# A Nanobody Against a VgrG/Pvc8 Family Protein

The starting design was a 121-residue nanobody that lay across the strands and neighbouring loops of its target, a contractile injection system protein of the VgrG/Pvc8 family. All structures and binding effects described here were computed, not measured.

Target sequence: MTHQSNLSYRFEPLASQDPFEVVSFTLDEALSTPFRLVLELVSYEDNVDFAHLLDKPALFTILRGQRPMRYVHGLISAFSQGDTGNCRTRYQAVVEPKLARAGLRSNWRIFQQQS

Starting nanobody: QVQLQESGGGLVQAGGSLRLSCAASRSVSLEGVTNWYRQPPGMQRELVATIFEDDETYYADSVKGRFTISRDRARNTVYLQMNSLKPEDTGVYYCNAIPYDSRRGRRYQYWGQGTQVTVSS

Co-folded model of the target and the binder:
């Protein structure tokens, strides 16, 4: 029996109007650790403004048909532009929770100025 | 027909306050992600604030500490409280909803028509 899946994926940088389509993703999550979402993207836009992406919120949605099944949101902590071919440009984005960007281990200096 | 309706805009002097409302019809739940954008005169639309489905919030640096986004689930309404308004806050403010539980149709997200905010010096 072939199991038909209507899964689709959306990536929406909330501070940019540039359209991206998800080629693939890796979502690393574990108990008691911040998640890390790495996305491989394509867009017909080749002049994307990184200032509207880095450190800005983004929403990743997993859908079955038109129904959202899961949301993952965070800040874009890394964004890179890759090759352009066939009028499509490849991009990679990394999304992490807001607190992970704060550098959990390195915050000891801000927190412990008495040392 | 009208799925999101902004209200509460107007003319206000610098230092004043306004509260914007984004009321949604029954067909659009504001339990998901809701954004406020603004478009200053002659400029691109920019993100002002976001409230996520878990009530986590984001604010643009230019409004942090002055603006507060909130949600009233019983009224299916999202608010933007804008305090200490500056002339730079002038623009058309748009509500944008990404429904928590999309049902039918081809629309994944919804936009209001916008409400004008004008801050005079």
């Amino acid at each position: 029996m072939t199991h038909q899946s209507n899964l689709s994926y959306r990536f929406e940088p909330l501070a940019s109007q540039d359209p991206f389509e998800v080629v693939s993703f890796t979502l690393d999550e574990a108990l008691s650790t911040p998640f890390r979402l790495v996305l491989e993207l394509v867009s017909y836009e080749d002049n994307v403004d990184f200032a509207h992406l880095l450190d800005k919120p983004a929403l990743f949605t997993i859908l079955r048909g038109q129904r959202p099944m899961r949301y993952v949101h965070g800040l874009i902590s890394a964004f890179s532009q890759g090759d352009t071919g066939n009028c499509r440009t490849r991009y990679q984005a990394v999304v992490e929770p807001k607190l992970a960007r704060a550098g959990l281990r390195s915050n000891w200096r801000i927190f412990q100025q008495q040392s | 027909q009208v799925q999101l309706q902004e209200s509460g805009g107007g003319l206000v002097q610098a230092g004043g306050s306004l509260r914007l409302s984004c009321a949604a019809s029954r067909s659009v739940s504001l339990e998901g992600v809701t954004n406020w954008y603004r478009q200053p005169p002659g400029m691109q639309r920019e993100l002002v604030a976001t409230i996520f489905e878990d009530d986590e919030t984001y604010y643009a640096d230019s409004v942090k500490g002055r603006f507060t986004i909130s949600r009233d689930r019983a009224r299916n309404t999202v608010y933007l409280q804008m305090n200490s308004l500056k002339p730079e806050d002038t623009g058309v403010y748009y509500c944008n909803a990404i429904p928590y539980d999309s049902r039918r149709g081809r629309r994944y997200q919804y936009w209001g028509q916008g409400t004008q905010v004008t801050v005079s010096s």

Residues are numbered sequentially along each chain, not by an antibody scheme. In the nanobody's framework, Tyr37 hydrogen-bonded to the backbone of target Leu14, and Leu47 rested against target Leu14, Ala15 and Pro57. CDR2 gathered around target His73, with binder Phe52 touching both that residue and Leu14. Binder Val33 (CDR1) and Ile98 (CDR3) shared target Leu59. Further along CDR3, the backbone hydrogen-bonded to target Tyr71, while binder Tyr108 lay against target Arg10 and Glu12 and bonded to Thr61.

Each design was made from the best so far, the incumbent, and compared with it. All substitutions were in the binder.

## 1. Phe52→Tyr/Asp101→Val

Predicted binding was much weaker with Phe52→Tyr/Asp101→Val. No reliable pose emerged, so the new contacts were unknown. Asp101 in CDR3 had lacked a steady partner, which directs suspicion to position 52, where an added hydroxyl may have fitted poorly against target Leu14 and His73.

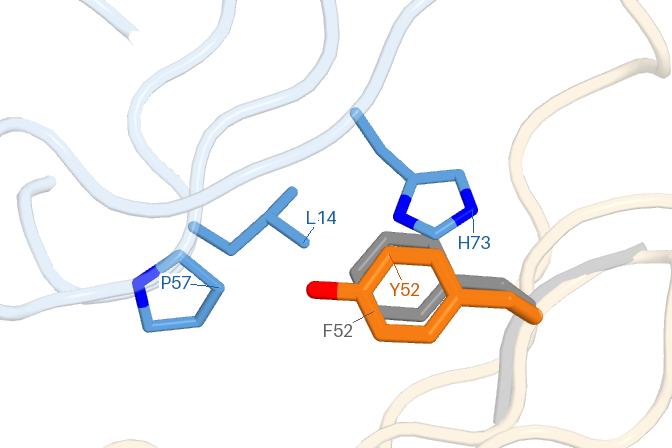
Phe52→Tyr is overlaid on the earlier pose, with the old side chain gray, the new one orange, and target Leu14, Pro57 and His73 blue. Dashes in these pictures mark polar contacts in a single prediction; the text counts only contacts that most of the models share.

## 2. Phe52→His/Tyr58→Glu/Ser102→Thr

Phe52→His/Tyr58→Glu/Ser102→Thr sent computed binding sharply down, and the nanobody could not be placed with confidence. The two CDR2 rings had covered target Leu14, His73 and Pro57, a largely nonpolar patch that probably suited histidine and glutamate less well. Ser102's hydrogen bond to the backbone of target Gln66 may also have been disturbed.

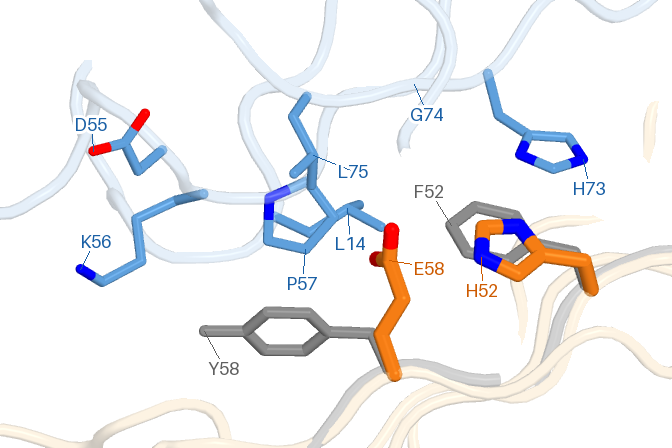
Tyr58→Glu and Phe52→His are overlaid on the earlier pose near target Leu14, Pro57, His73 and Leu75.

## 3. Tyr100→Glu/Asp101→Glu/Tyr108→Pro

The CDR3 substitutions Tyr100→Glu/Asp101→Glu/Tyr108→Pro were predicted to be harmful. Both glutamates only grazed target Tyr71, and Pro108 kept none of the tyrosine's contacts. Binder Val33 and Ile98 also left target Leu59, and Pro99 lost its backbone bond to target Tyr71, suggesting a wider loosening of the loop.

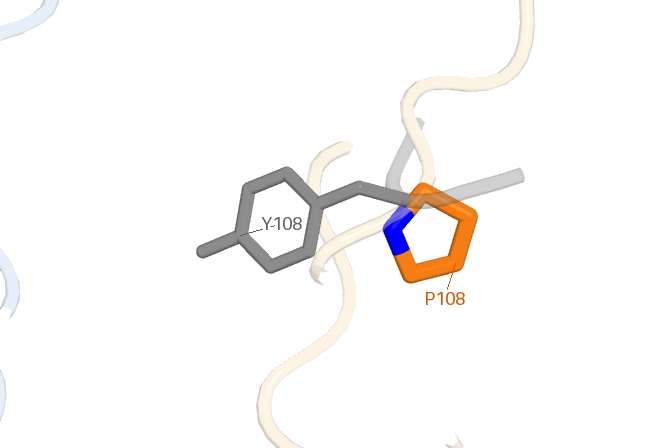
Tyr108→Pro is shown with the old binder laid onto the new pose and no target residue near enough to draw.

## 4. Phe52→Tyr/Ile98→Thr/Tyr108→Met

By the model, Phe52→Tyr/Ile98→Thr/Tyr108→Met was far less likely to bind. It gave no dependable pose. Besides repeating the hydroxyl at 52, it put a smaller, polar residue at a position that had faced target Leu59 and removed the ring beside target Arg10 and Glu12. Any of these could have contributed.

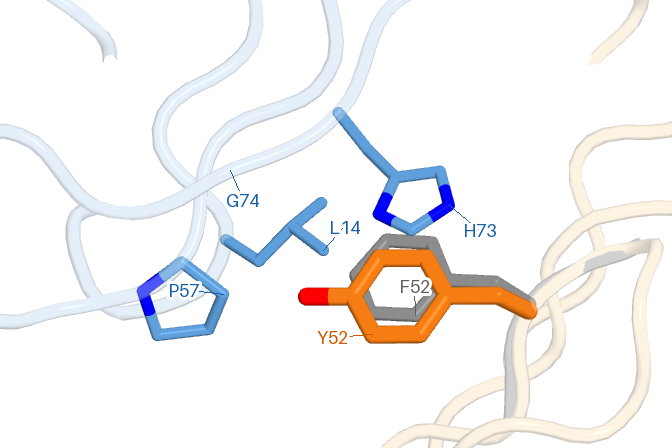
Phe52→Tyr is overlaid on the earlier pose beside target Leu14, Pro57, His73 and Gly74.

## 5. Glu56→Asp/Ile98→Phe

With Glu56→Asp/Ile98→Phe, predicted binding was stronger, and this design became the incumbent. In CDR2, Glu56 had leaned on target His73, whereas the shorter Asp56 formed a salt bridge with target Lys98. Ile98 had reached only target Leu59; Phe98 also covered Glu12 and Tyr71 and bonded to the latter through its backbone. Binder Ser102 gained contact with target Arg67. The broad ring plausibly filled the interface better, although its effect was not separated from the aspartate's.

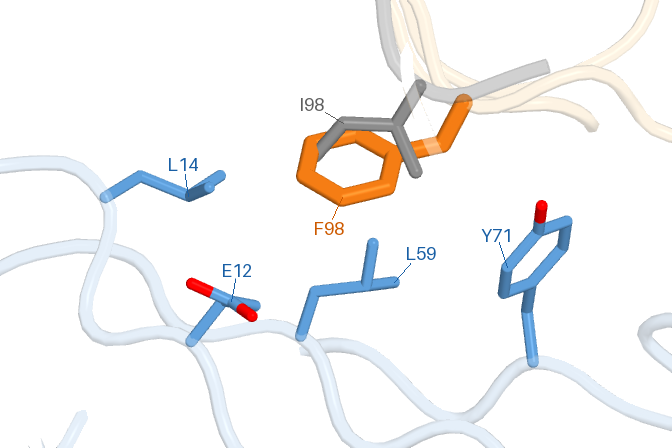
Ile98→Phe is shown with target Glu12, Leu14, Leu59 and Tyr71.

## 6. Glu53→Gln/Arg107→Met/Gln109→Thr

Glu53→Gln/Arg107→Met/Gln109→Thr left computed binding about level and was not kept. Gln53 in CDR2 settled against target Tyr71. In CDR3, where Arg107 had only brushed target Gln66, Met107 made a backbone bond to it and lay against Thr61, Pro68 and Tyr71. Thr109 hydrogen-bonded to target Arg10. Binder Ser102, however, came away from target Arg67 and Pro68, and the new contacts brought no net gain.

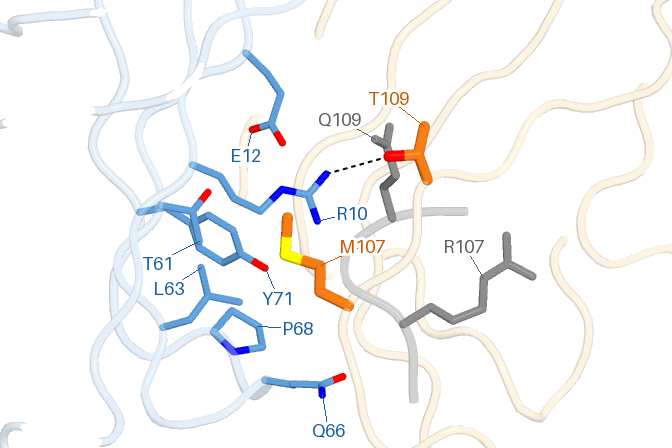
Arg107→Met and Gln109→Thr appear with target Arg10, Thr61, Gln66, Pro68 and Tyr71.

## 7. Phe52→Tyr/Asp54→Glu/Pro99→Ser

Phe52→Tyr/Asp54→Glu/Pro99→Ser was predicted to be very harmful. Asp54 had hydrogen-bonded to target His73, and Pro99's backbone to target Tyr71, but the new pose was too uncertain to read. Tyr52 had now accompanied such uncertainty in three different combinations, which implicated it without isolating it.

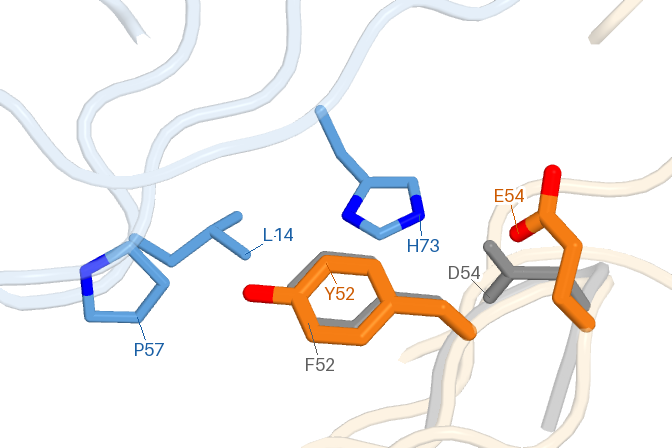
Phe52→Tyr and Asp54→Glu are overlaid on the earlier pose near target Leu14, Pro57 and His73.

## 8. Phe98→Ile/Tyr108→Val

Computed binding went down with Phe98→Ile/Tyr108→Val. Ile98 again reached only target Leu59, and Val108 gave up the tyrosine's hold on target Arg10, Glu12, Thr61 and Leu63. A new salt bridge from binder Arg107 to target Glu12 apparently could not compensate for the two missing rings.

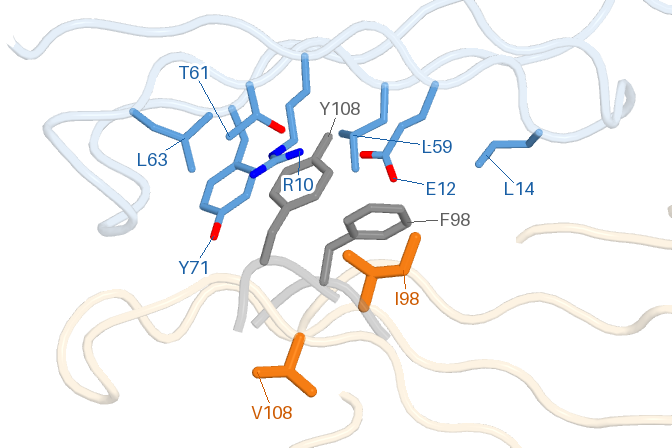
Phe98→Ile and Tyr108→Val are shown with target Arg10, Glu12, Leu59, Thr61, Leu63 and Tyr71.

## 9. Asp54→Gly/Tyr100→Arg/Arg106→Thr

Asp54→Gly/Tyr100→Arg/Arg106→Thr was predicted to be harmless, though the incumbent stayed. Positions 100 and 106 had only skimmed the target in the incumbent, so little was at stake there. Gly54 lost the hydrogen bond to target His73, and binder Asp56 lost its salt bridge, suggesting that neither polar link was indispensable.

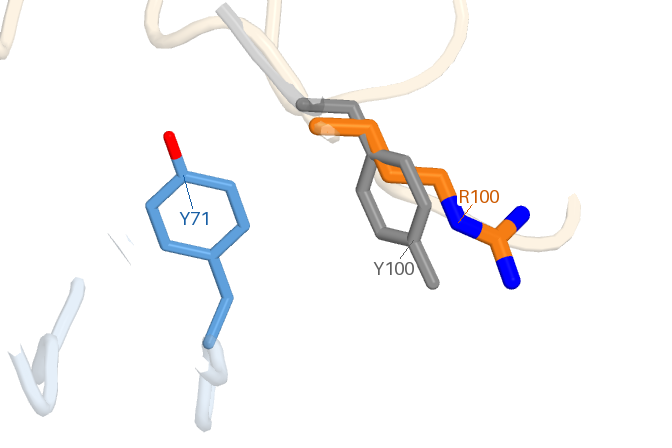
Tyr100→Arg is shown beside target Tyr71.

## 10. Asp56→Glu/Tyr58→Met/Phe98→Tyr

Asp56→Glu/Tyr58→Met/Phe98→Tyr made predicted binding weaker. The longer Glu56 lost the salt bridge to target Lys98. Met58 kept target Pro57 and added Leu75 and Lys98, while binder Tyr98 retained the phenylalanine's contacts and added target Leu14. Since design 9 had tolerated losing the bridge, the contacts offered no clear explanation; partial burial of the new hydroxyl is one possibility.

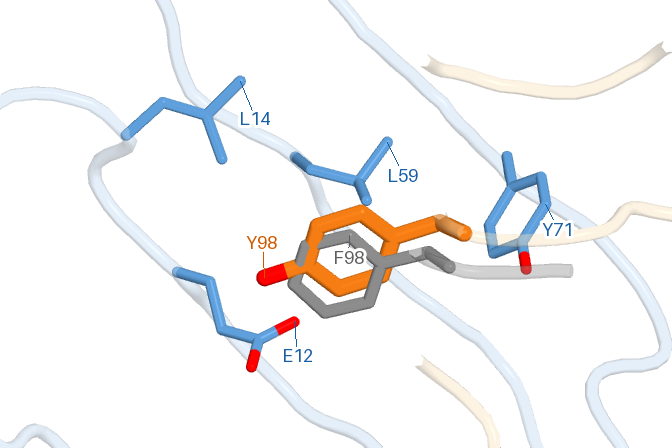
Phe98→Tyr appears among target Glu12, Leu14, Leu59 and Tyr71.

## 11. Asp56→Gly/Arg107→Tyr

After Asp56→Gly/Arg107→Tyr, the model found the nanobody much less likely to bind and gave no trustworthy pose. Glycine removed the charge that had paired with target Lys98 and may have loosened CDR2. A rigid ring at 107 may also have crowded the target around Gln66.

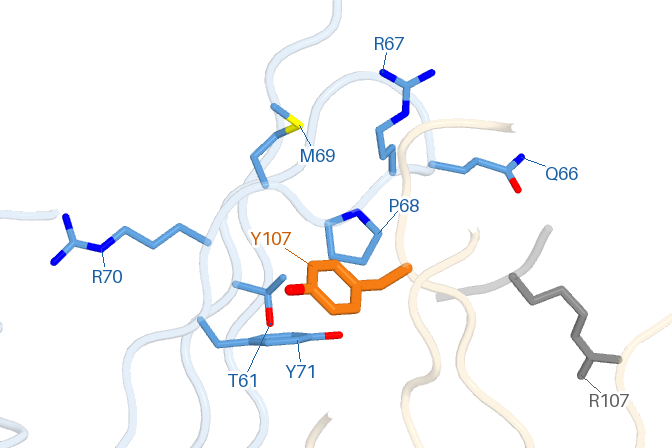
Arg107→Tyr is overlaid on the earlier pose with target Thr61 and Gln66 through Tyr71.

## 12. Asp56→Arg/Tyr108→His

Computed binding fell steeply with Asp56→Arg/Tyr108→His. Arg56 replaced the salt bridge with a positive charge near target Lys98, a probably unfavorable pairing. His108 hydrogen-bonded to target Arg10 and Glu12 but no longer reached Thr61 or Leu63. The nanobody shifted, separating its Val33 from target Leu59 and breaking its Asp54 bond to target His73.

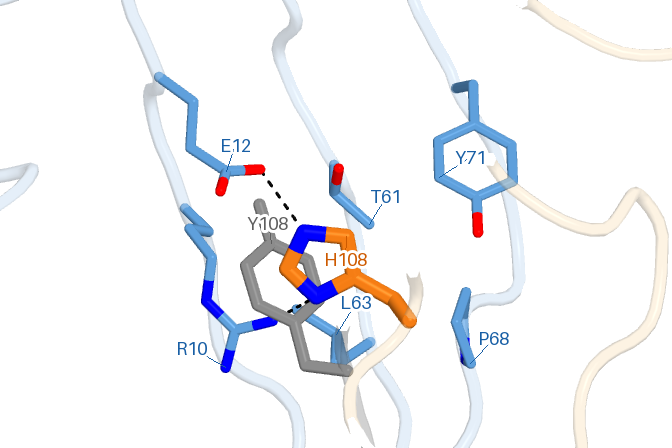
Tyr108→His is shown with target Arg10, Glu12, Thr61, Leu63, Pro68 and Tyr71.

## 13. Val33→Ile/Ser102→Arg

Val33→Ile/Ser102→Arg gave much weaker predicted binding. Ile33 still met target Leu59, but Arg102 lost the serine's contacts with target Arg67 and Pro68. That loss had been tolerated in design 6, so repulsion from target Arg67 or extra bulk at binder position 33 may have mattered more.

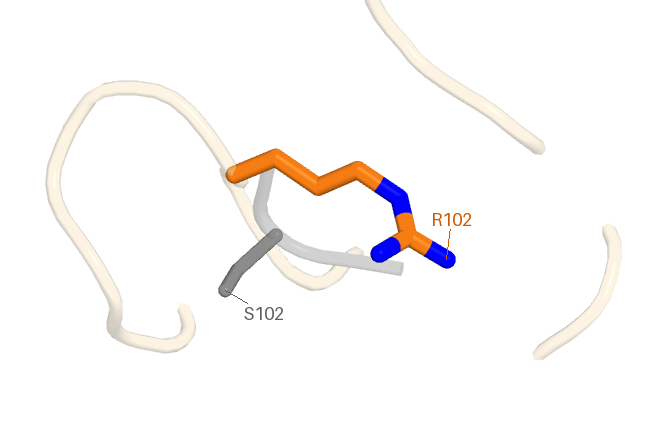
Ser102→Arg is shown with the old binder laid onto the new pose and no target residue within drawing range.

## 14. Phe52→Met/Arg106→Lys/Tyr108→Gly

The prediction for Phe52→Met/Arg106→Lys/Tyr108→Gly was that it did considerable harm. Met52 kept target His73 but lost Leu14, which binder Phe98 now touched. Lys106 remained peripheral, and Gly108 had no side chain to cover the surface around target Arg10 and Thr61. Removal of the two aromatic rings was the likeliest cause.

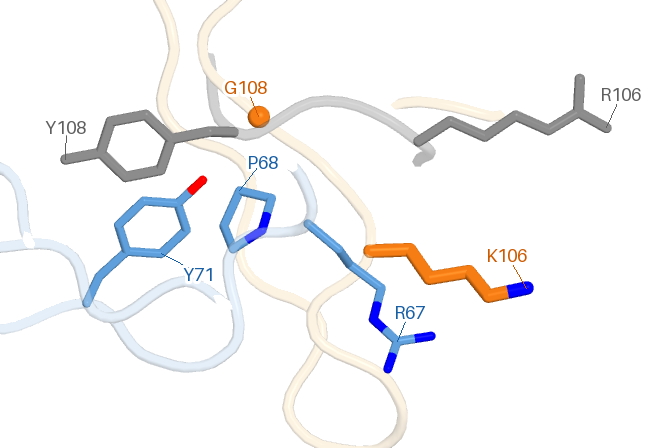
Tyr108→Gly and Arg106→Lys appear with target Arg67, Pro68 and Tyr71, the old binder laid onto the new pose.

## 15. Asp54→Ser/Ser102→Pro

Asp54→Ser/Ser102→Pro was less likely to bind, according to the model. Ser54 lost the bond to target His73, and the Asp56 salt bridge disappeared, much as in design 9. This pointed tentatively to Pro102, which kept target Pro68, lost Arg67 and may have constrained the CDR3 backbone.

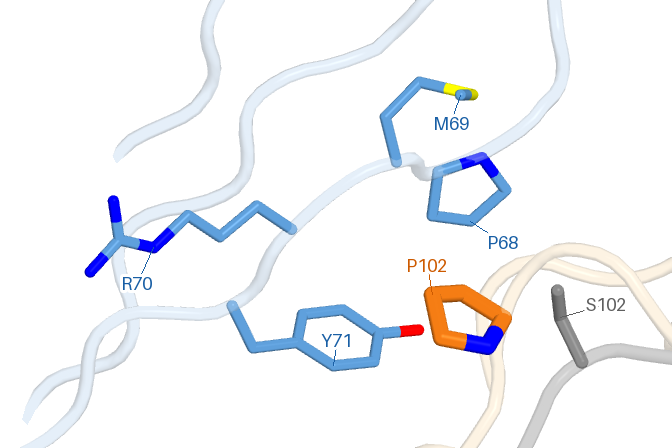
Ser102→Pro appears with target Pro68 through Tyr71, the old binder laid onto the new pose.

## 16. Tyr58→Ile/Phe98→Met/Ser102→Gln

With Tyr58→Ile/Phe98→Met/Ser102→Gln, computed binding went far down. Ile58 still touched target Pro57, but Met98 traded target Glu12, Leu59 and Tyr71 for Leu14, and Gln102 only brushed target Gln66. The pose moved, breaking the backbone bond from Pro99 to target Tyr71. Binder Arg107 paired with target Glu12 but also approached the like charge of Arg10. The ring at 98 may have helped hold the nanobody in register.

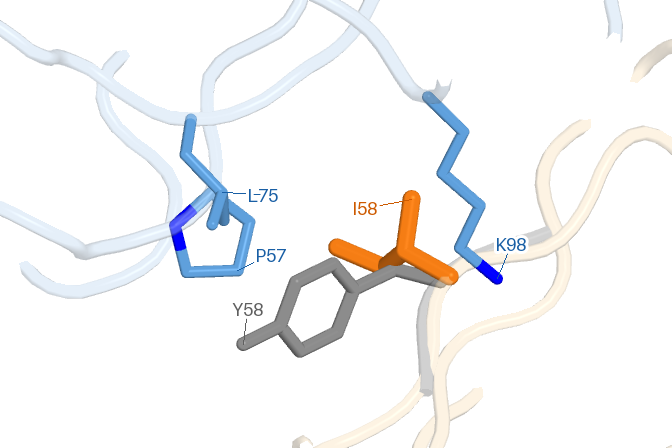
Tyr58→Ile appears with target Pro57, Leu75 and Lys98, the old binder laid onto the new pose.

## 17. Asp56→Tyr/Tyr58→Trp/Phe98→Asn

Predicted binding was far weaker for Asp56→Tyr/Tyr58→Trp/Phe98→Asn, and its placement was unresolved. CDR2 had lost an acid and gained bulk, while a small polar amide was probably a poor replacement for the ring against target Leu59 and Tyr71.

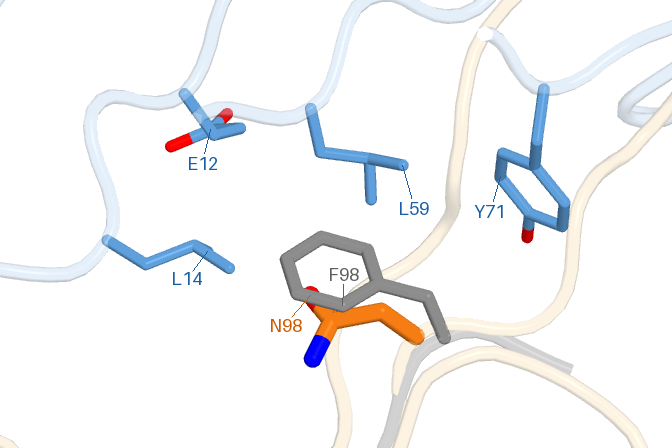
Phe98→Asn is overlaid on the earlier pose with target Glu12, Leu14, Leu59 and Tyr71.

## 18. Glu53→Gln/Asp55→Gly/Arg107→Met

Glu53→Gln/Asp55→Gly/Arg107→Met was predicted to be helpful and became the incumbent. The contacts did not explain the gain. Positions 53 and 107 only grazed the target before and after, position 55 had no steady partner, and Ser102 lost its packing against target Arg67 and Pro68. Design 6 had shared Gln53 and Met107 without benefit, so Gly55 may have eased the CDR2 turn or thinned its cluster of negative charges. That design also carried Thr109, however, which clouded the comparison.

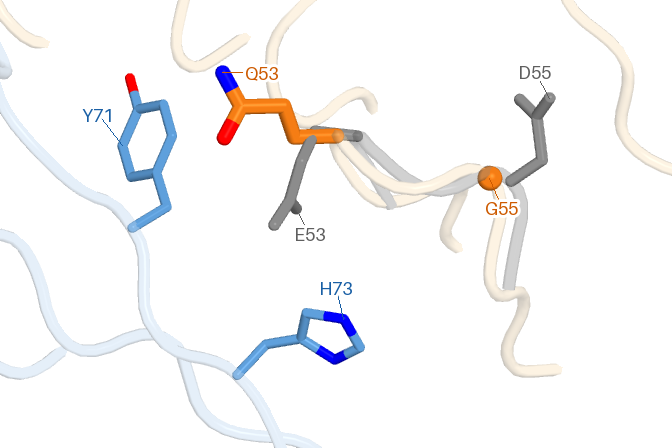
Glu53→Gln and Asp55→Gly are shown with target Tyr71 and His73.

## 19. Arg104→Leu/Gln109→Thr

Computed binding was essentially unchanged by Arg104→Leu/Gln109→Thr, and the incumbent stayed. Neither CDR3 position held a steady target contact before or after, which fitted the neutral result.

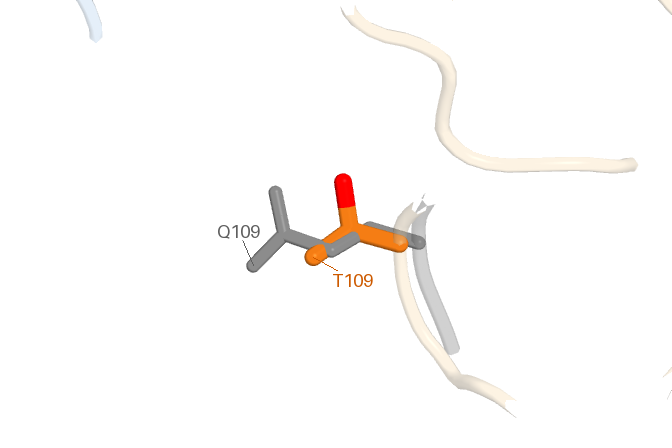
Gln109→Thr is shown with no target residue close enough to draw.

## The resulting nanobody

Design 18 was the best overall, with much stronger predicted binding than the start. It carried Glu53→Gln/Asp55→Gly/Glu56→Asp/Ile98→Phe/Arg107→Met.

Final sequence: QVQLQESGGGLVQAGGSLRLSCAASRSVSLEGVTNWYRQPPGMQRELVATIFQDGDTYYADSVKGRFTISRDRARNTVYLQMNSLKPEDTGVYYCNAFPYDSRRGRMYQYWGQGTQVTVSS

Its confidently modelled interface retained the original framework contacts. It also included a salt bridge from binder Asp101 to target Arg67 and a backbone hydrogen bond from binder Thr57 to target Lys98.

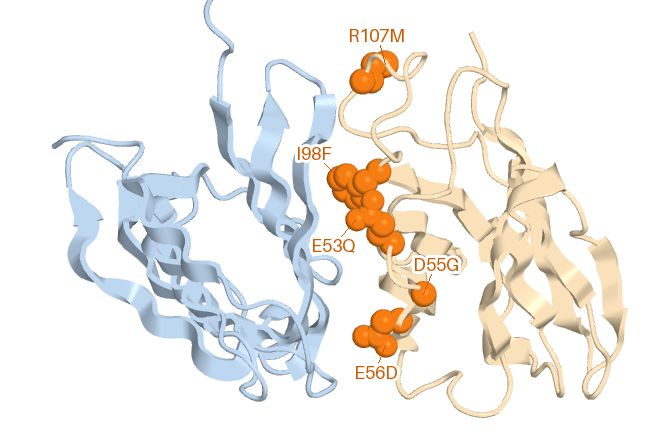
The whole final complex shows the target in pale blue and the binder in pale orange, with side chains that differ from the start as orange spheres.

## What this target wants from a binder

The predictions favored three aromatic anchors: Phe52 against target Leu14 and His73, Phe98 across target Glu12, Leu59 and Tyr71, and Tyr108 over target Arg10, Glu12, Thr61 and Leu63. Binder Val33, Leu47 and Tyr58 supplied nonpolar packing around them. Hydrogen bonds ran from Tyr37 to target Leu14 and from the backbone at 98 and 99 to target Tyr71.

At the edges, the predictions favored a short acid at 56 facing target Lys98, a small serine at 102, and the uncharged combination of Gln53, Gly55 and Met107. Positions 54, 100, 104, 106 and 109 tolerated at least some change.

They disfavored polar rings at 52, replacement of any anchor, and arginine at 56 or 102, near the target's positive residues. Because substitutions always came in groups, these preferences remain inferences. Added contacts alone did not ensure stronger predicted binding, and every design that matched or surpassed its incumbent left the existing anchors in place.